# Reshaping a nanobody's interface with Cas2

The target is the CRISPR-associated protein Cas2 from Hyphomicrobiales: MAIYIVTYDLNTPGKDYKDLLAAIRKYTYCHALKSAFFVDSAQTAQQIRDTLMKLIDGNDSLYVMRLTGEWGSNRQMPCSAWLNDGRKF

The starting binder is a 118-residue nanobody: QVQLQESGGGLVQPGGSLRLSCIASGRTIDDYTMGWFRQVPGKERTFVSGIRYFGDDTYYVNSVKGRFTISRDRAKNTVYLQMNSLKPEDTAVYYCAAQSDSEPTDYWGQGTQVTVSS

Structure prediction before any mutation:
């Protein structure tokens, strides 16, 4: 099990990207920022990327990065609490 | 500036239920991630549950999953915490919190006492 940050830049005017968001929500997740999610998964970053990239357009950008240790936030909820709640990095 | 007022605390037997309310004024809760924290004397406040203002995403600490439910009523500018299957370990002062992505300071209510005792 590992913790990832999934972040994106979505550029298609008028598209709501509901299928992308629904796919991210199938993971154990926390919606940290408007364009960023934490994900707790046994999959690799590449497997998560491959799943999600099918749901974006060619002018969109997606990064999936493993969180391997130290983190910090100026916010106490919800994702600081989510990260501290028994997660394995 | 948002102002928060909790209510609904009290004394209840183990296995019982309570519903906490947090009424917001000054600003709409639509602008805030709303949450519940709890505090036992001598310890720091700890997160219980939260609800994001963007989307319907809800969050729970593992110790309350399946027992507590957070919800909101936008028309009443109110957030609720339904607490079922209460345990003595749930005894604490419960605080409502409001967090905005555009403000540096979180807002807190005064707290409401929940006591679970046989």
């Amino acid at each position: 099990m590992a913790i990832y940050i999934v972040t994106y830049d979505l550029n298609t005017p008028g598209k709501d990207y509901k299928d992308l968001l629904a796919a991210i929500r199938k993971y154990t997740y926390c919606h940290a920022l408007k364009s960023a999610f934490f994900v707790d998964s046994a999959q690799t970053a590449q497997q998560i990327r491959d799943t999600l990239m099918k749901l974006i357009d060619g002018n969109d950008s997606l990064y999936v990065m493993r969180l391997t240790g130290e983190w910090g936030s100026n916010r106490q909820m919800p994702c600081s609490a989510w990260l501290n709640d028994g997660r394995k990095f | 500036q948002v102002q928060l007022q909790e209510s609904g605390g009290g004394l209840v037997q183990p296995g019982g239920s309570l519903r906490l309310s947090c009424i917001a004024s000054g600003r709409t809760i639509d602008d805030y991630t709303m949450g519940w924290f709890r505090q036992v004397p001598g310890k720091e406040r700890t997160f219980v549950s939260g609800i994001r203002y963007f989307g319907d995403d809800t969050y729970y600490v593992n110790s309350v999953k399946g027992r507590f439910t957070i919800s909101r009523d936008r028309a009443k500018n109110t957030v609720y915490l339904q607490m079922n299957s209460l345990k003595p370990e749930d005894t604490a002062v419960y605080y409502c919190a409001a967090q905005s992505d555009s403000e540096p300071t979180d807002y807190w209510g005064q707290g409401t006492q929940v006591t679970v005792s046989s």

All structures and binding effects described here are computed, not measured. Residues are numbered sequentially along each chain, not by an antibody scheme.

The site on Cas2 combines a strand running from Y29 to L33, the adjoining K34, and a loop from N74 to M77. Helical residues R25, P78, A81 and W82 and loop residues D85 and R87 complete it. The binder's CDR2 lies along the strand, its CDR3 meets the N74 to M77 loop, and CDR1 and framework residues gather around target M77.

Each variant is built on the running best and compared with it, beginning with the starting binder.

## CDR1 and CDR2 against target M77 and the strand

G35Y is predicted to be a large loss for binding. Binder G35, in CDR1, only grazes target M77, and with tyrosine there the complex cannot be modelled reliably. Glycine has no side chain, so a plausible reading is that an aromatic ring finds too little room.

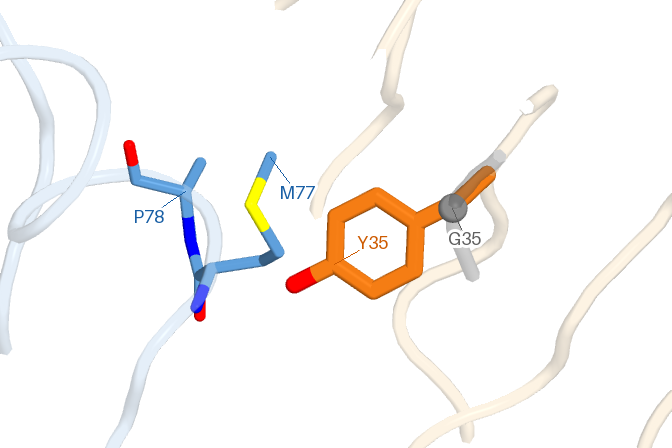
G35Y near target M77 and P78, with the old residue in gray, the new side chain in orange and target residues in blue. Dashes in these pictures mark polar contacts in a single prediction; the text counts only contacts that most of the models share.

If T33A/R52I/F54W is made, the binder is expected to bind Cas2 less well. Alanine gives up most of T33's packing against target M77. Isoleucine lies against target H31 and P78 but cannot reproduce R52's hydrogen bond to the H31 backbone, while tryptophan extends position 54's reach from target H31 to L33 and K34. Elsewhere, target R75 gains a salt bridge with binder D106 and loses its bond to the backbone of binder D101. The added packing apparently does not repay the losses.

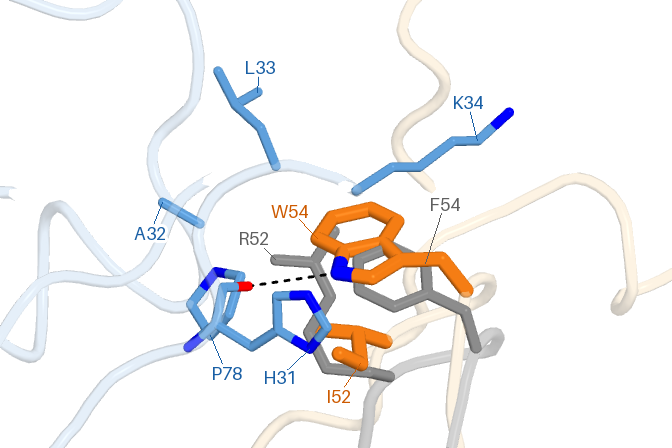
F54W and R52I beside target H31, L33, K34 and P78.

Set against the running best, Y59M binds more weakly in the prediction. Binder Y59 rests on target C30 and P78 and hydrogen-bonds to the H31 backbone. Methionine touches target P78 and W82 but loses that bond and the C30 contact. New contacts from binder Y53 to target K34 and binder D57 to target H31 do not compensate, suggesting that this spot wants more than a greasy side chain.

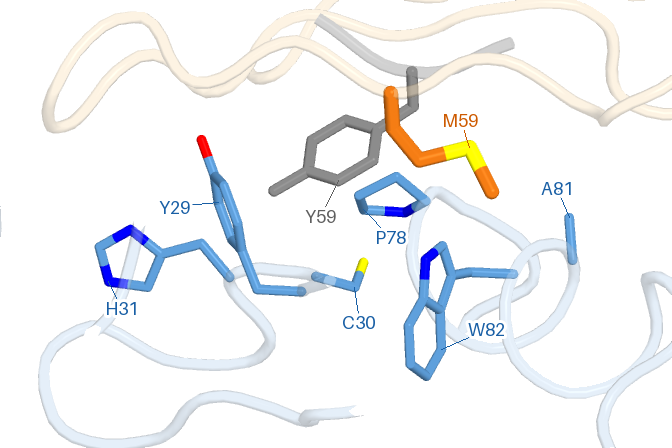
Y59M among target C30, H31, P78 and W82.

For Y53A/F54Y/E103I, predicted binding is far weaker than that of the running best. Beforehand, binder Y53 brushes target K34, F54 leans on target H31, and the E103 backbone bonds to target R75. The variant has no dependable placement, so its contacts cannot show which substitution is responsible.

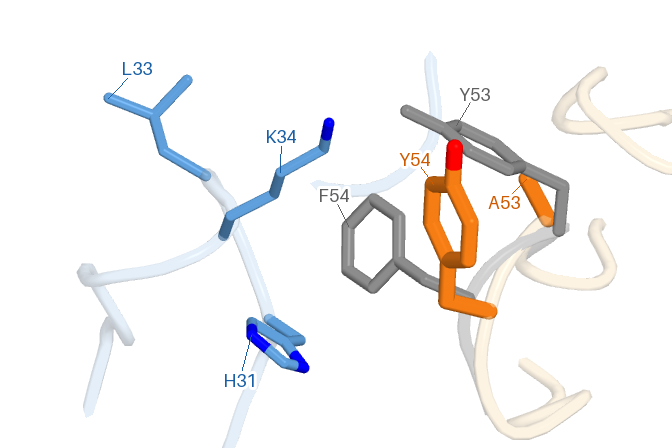
F54Y and Y53A laid onto the earlier design's pose, near target H31, L33 and K34.

T33W/R52E/Q99V is a heavy loss for computed binding. Binder T33 and Q99 ordinarily press on target M77, while R52 and Q99 hydrogen-bond to the target backbone at H31 and M77, respectively. The variant yields no convincing complex. Added bulk at 33, reversed charge at 52 and the missing amide at 99 could each contribute.

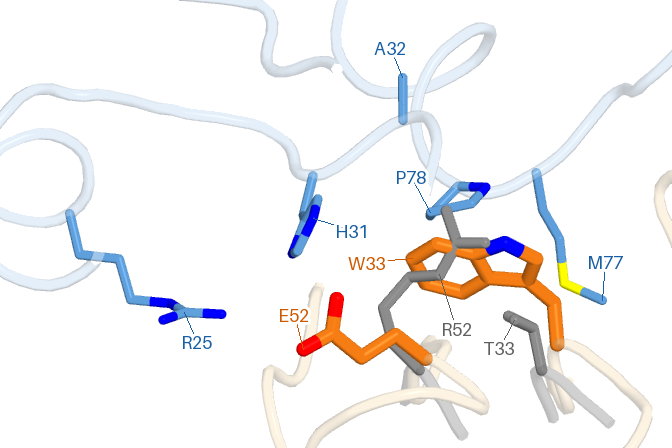
R52E and T33W with target R25, H31, M77 and P78.

With R52K/Y59F/Q99A, the binder is predicted to bind much worse. The first two substitutions look conservative, yet all three replace a group that bonds to target backbone: R52 and Y59 at target H31, and Q99 at target M77. No clear binding arrangement emerges, perhaps because keeping a charge or a ring does not preserve hydrogen-bond geometry.

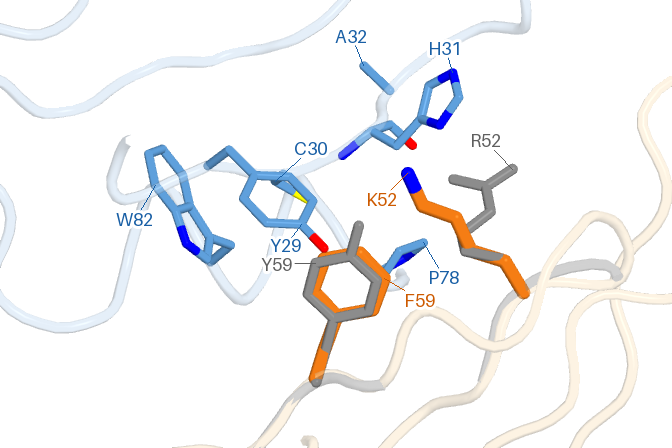
Y59F and R52K superimposed on the earlier design's pose, beside target C30, H31 and P78.

Compared with the running best, D57Y/Y59F/S100R is modelled to bind far more weakly. Binder D57 forms a salt bridge with target R25 and both touches and hydrogen-bonds to target Y29. The variant removes that acid along with the Y59 hydroxyl, and puts a positive charge at position 100, whose backbone had bonded to the positive target R75. Its placement is uncertain, so a poorer charge match is only an inference.

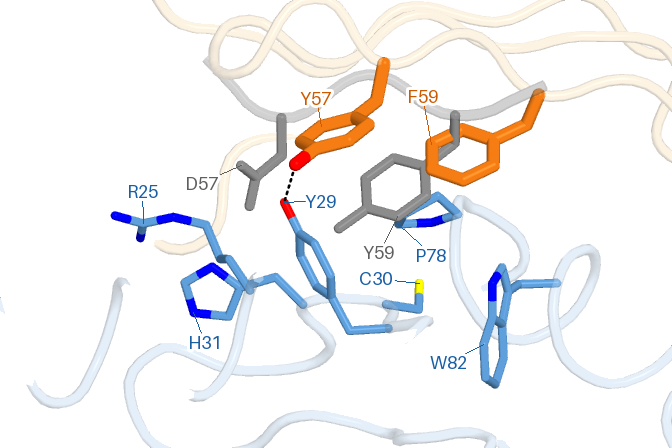
Y59F and D57Y near target R25, Y29, C30 and H31.

The R52Y variant's predicted binding is weaker than that of the running best. Tyrosine lies against target H31 but loses arginine's bond to the H31 backbone and its contact with target P78. A salt bridge appears between binder D106 and target R75 without rescuing the variant. A rigid ring may reach this backbone less easily than a flexible polar chain.

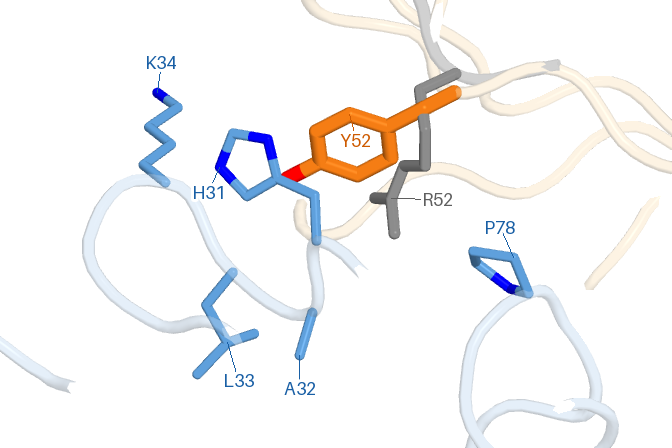
R52Y beside target H31 to K34 and P78.

## CDR3 and its neighbours around target R75 and M77

Q99V is a predicted loss for binding. Binder Q99 lies across target R75 and M77 and hydrogen-bonds to the M77 backbone. Valine is shorter and has no polar side-chain group, which probably explains the decline, although the variant's geometry is too uncertain to confirm it.

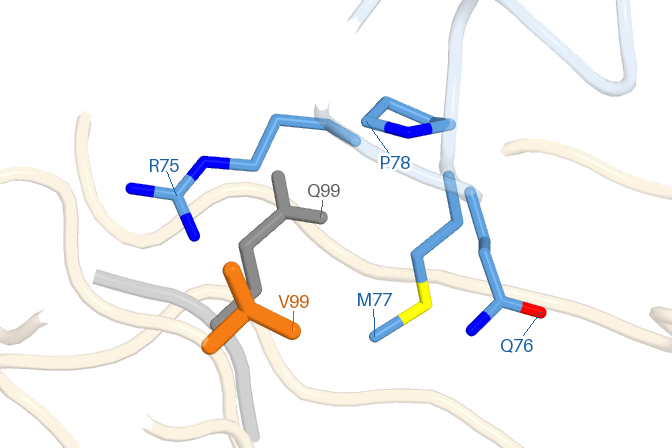
Q99V alongside target R75, Q76, M77 and P78.

If R52Q/Y53N/S100D is made, the binder is expected to bind better, and this variant becomes the running best. Glutamine keeps the bond to the target H31 backbone and the P78 contact, and adds packing against H31. N53 has no lasting contact, where tyrosine had skimmed target K34. D100 retains the backbone bond to target R75, and its negative charge may suit that arginine.

Binder D106 also gains a salt bridge with target R75, but so it does in some of the losing variants. No single substitution can take the credit.

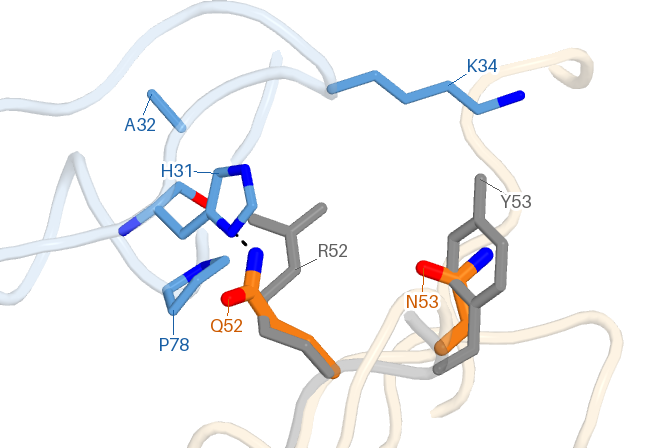
R52Q and Y53N with target H31, A32, K34 and P78.

Against the new running best, T33I/G35T/D100E is computed to bind much more weakly. Binder positions 33 and 35 now face target P78 instead of M77, while E100 keeps the backbone bond to target R75. Framework residues F37 and F47 both lose target M77, with F47 picking up P78, and binder Q52 loses P78. A new bond from binder Q99 to the target Q76 backbone does not make up for this. The larger CDR1 side chains may be pushing the methionine out of its aromatic seat.

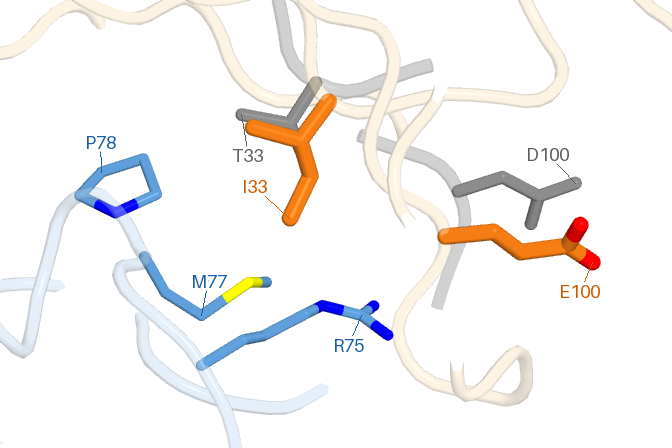
T33I and D100E near target R75, M77 and P78.

For G35W, modelled binding falls far below that of the running best. Glycine's glancing contact with target M77 gives way to a complex with no trustworthy arrangement. As with tyrosine, crowding is the likely cause.

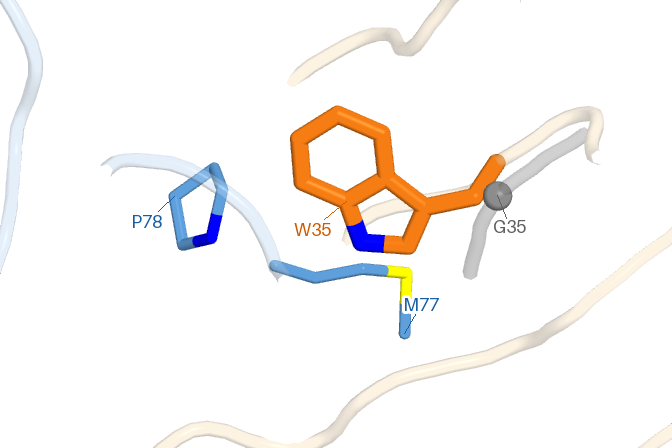
G35W next to target M77 and P78.

A97G is a loss for predicted binding. Alanine and glycine both make only marginal contact with target M77, so the contacts do not explain the result. Glycine might loosen the base of CDR3.

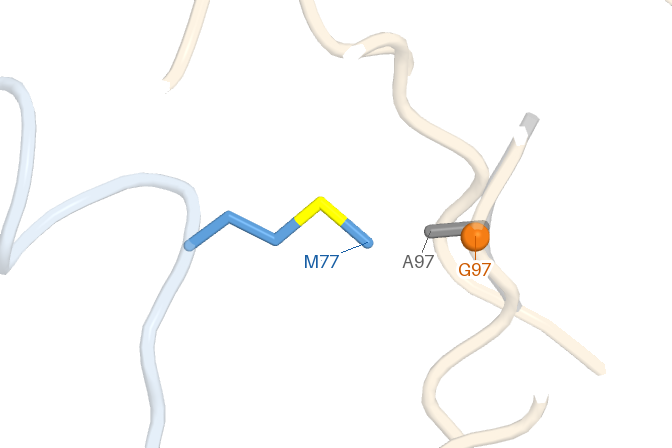
A97G beside target M77.

With D101Q/E103S/P104N, the binder is predicted to bind better, and all three substitutions are carried forward. Positions 101 and 103 keep their backbone bonds to target R75, and Q101 adds a side-chain bond to it. Where proline only grazed R75, N104 hydrogen-bonds to target N74. Binder Q99 gains a bond to the target Q76 backbone, and binder D106 trades its R75 salt bridge for a hydrogen bond to Q76.

The variant sheds two acids beside an arginine, which suggests that well-placed neutral polar groups can serve this loop better than negative charge alone.

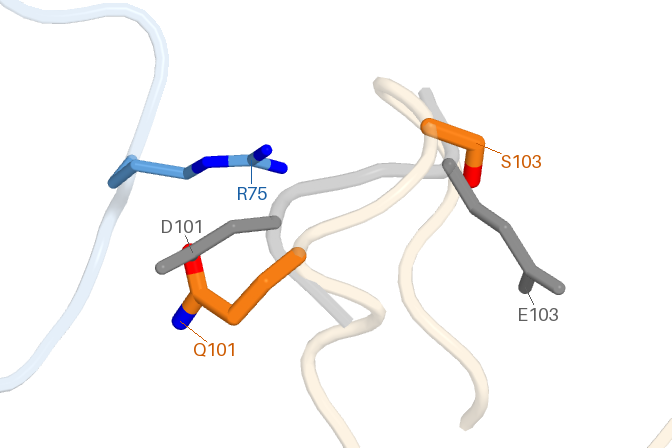
D101Q and E103S around target R75.

## CDR2 and CDR3 across the strand and loop

Relative to this running best, F54T/D57S/Y59F is predicted to bind far more weakly. It removes the ring that covers target H31 and L33, the acid that pairs with target R25, and the hydroxyl that reaches the target H31 backbone. No reliable complex results. Every variant containing Y59F fares badly, but none isolates it.

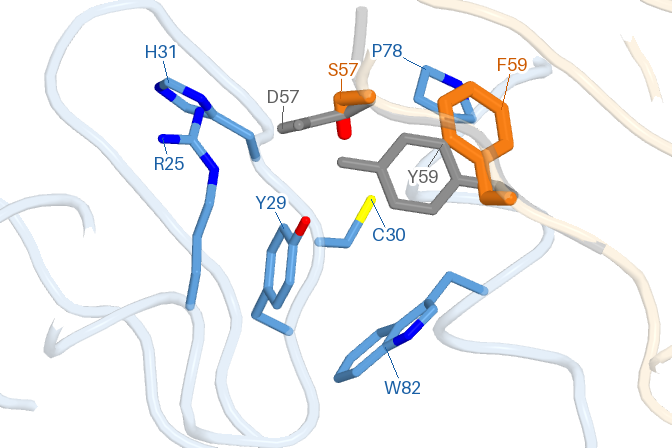
Y59F and D57S placed on the earlier design's pose, with target R25, Y29, C30 and H31.

The computed binding of F54Y/D100N/N104Q is much weaker than that of the running best. Y54 keeps target H31 but loses L33. N100 preserves the backbone bond to target R75 without the negative charge. Q104 loses the bond to target N74 and merely skims N74 and R75, and binder Q101 loses its side-chain bond to R75. Several modest chemical changes seem to add up.

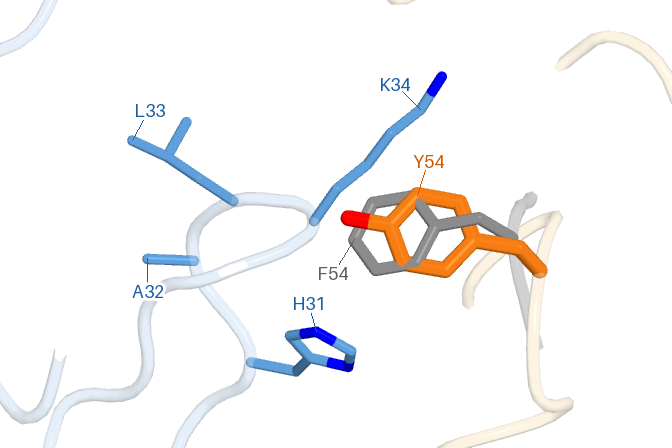
F54Y against target H31, A32, L33 and K34.

## Around target M77, K34 and P78

G35K is a large predicted loss for binding. Lysine replaces the glycine at the edge of target M77, and the binder can no longer be placed with confidence. A flexible chain fares as badly as the rings, again pointing to limited space, and burying a charge could add to the cost.

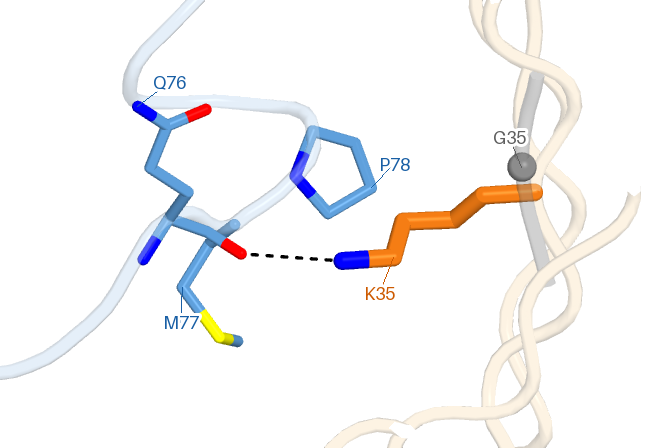
G35K near target Q76, M77 and P78.

If N53Y is made, the binder is expected to bind better, making this the running best. Asparagine has no steady partner, whereas the restored tyrosine rests against target K34, plausibly along the hydrocarbon part of the lysine. The gain comes even though binder Q101 loses its side-chain bond to target R75. The earlier R52Q/Y53N/S100D variant may therefore have improved in spite of Y53N.

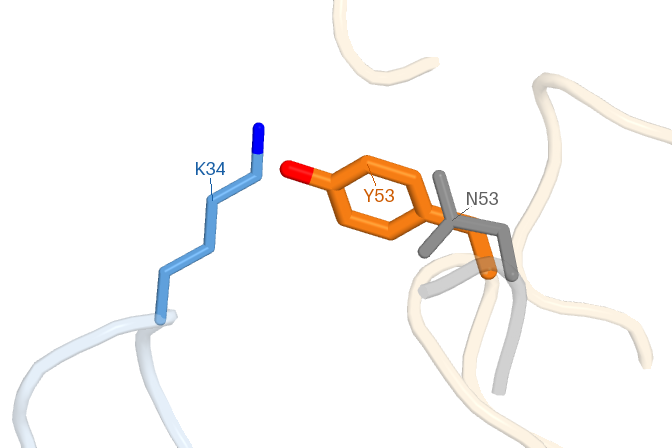
N53Y beside target K34.

Next to the running best, Y59R/N104Q/D106L is modelled to bind far more weakly. It replaces the tyrosine that spans target C30, H31 and P78, along with the hydrogen-bond partners of target N74 and Q76. The variant has no well-defined placement, so the damage cannot be divided between strand and loop.

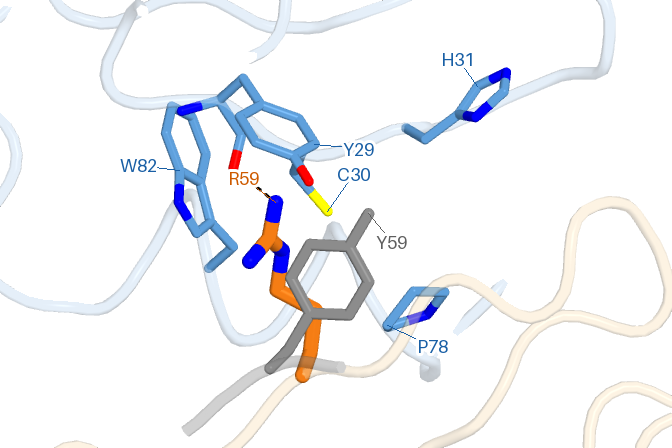
Y59R among target Y29, C30, H31, P78 and W82.

## The whole interface

The overall best design carries R52Q/S100D/D101Q/E103S/P104N and is predicted to bind far better than the starting binder, with a confidently modelled interface.

Its sequence is: QVQLQESGGGLVQPGGSLRLSCIASGRTIDDYTMGWFRQVPGKERTFVSGIQYFGDDTYYVNSVKGRFTISRDRAKNTVYLQMNSLKPEDTAVYYCAAQDQSSNTDYWGQGTQVTVSS

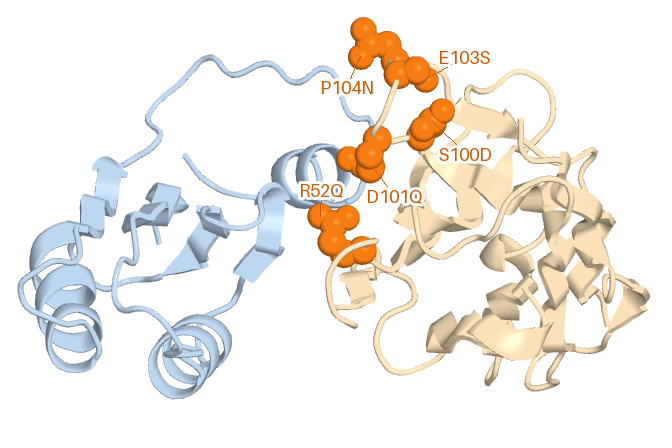
The final complex, with Cas2 in pale blue, the binder in pale orange and side chains that differ from the start as orange spheres.

The predictions favor a binder that cradles target M77 with T33, F37, F47 and Q99, keeping glycine at 35 and alanine at 97. Along the target strand, they favor glutamine at binder position 52 and tyrosine at 59 to bond with the H31 backbone, aromatic Y53 and F54 to cover target H31, L33 and K34, and acidic D57 facing target R25. Binder N62 also bonds to target D85, though no variant tests it.

In CDR3, the predictions favor glutamine at 99 to reach the target backbone, followed by polar D100, Q101 and S103, whose backbones hold target R75. Binder N104 and D106 supply hydrogen bonds to target N74 and Q76. Support for these residues after 99, and for Q52, F54 and D57, comes from combined substitutions.

The predictions disfavor bulk at binder position 35, the loss of side chains that bond to target backbone at 52, 59 and 99, and extra hydrophobic contact bought at the expense of those bonds.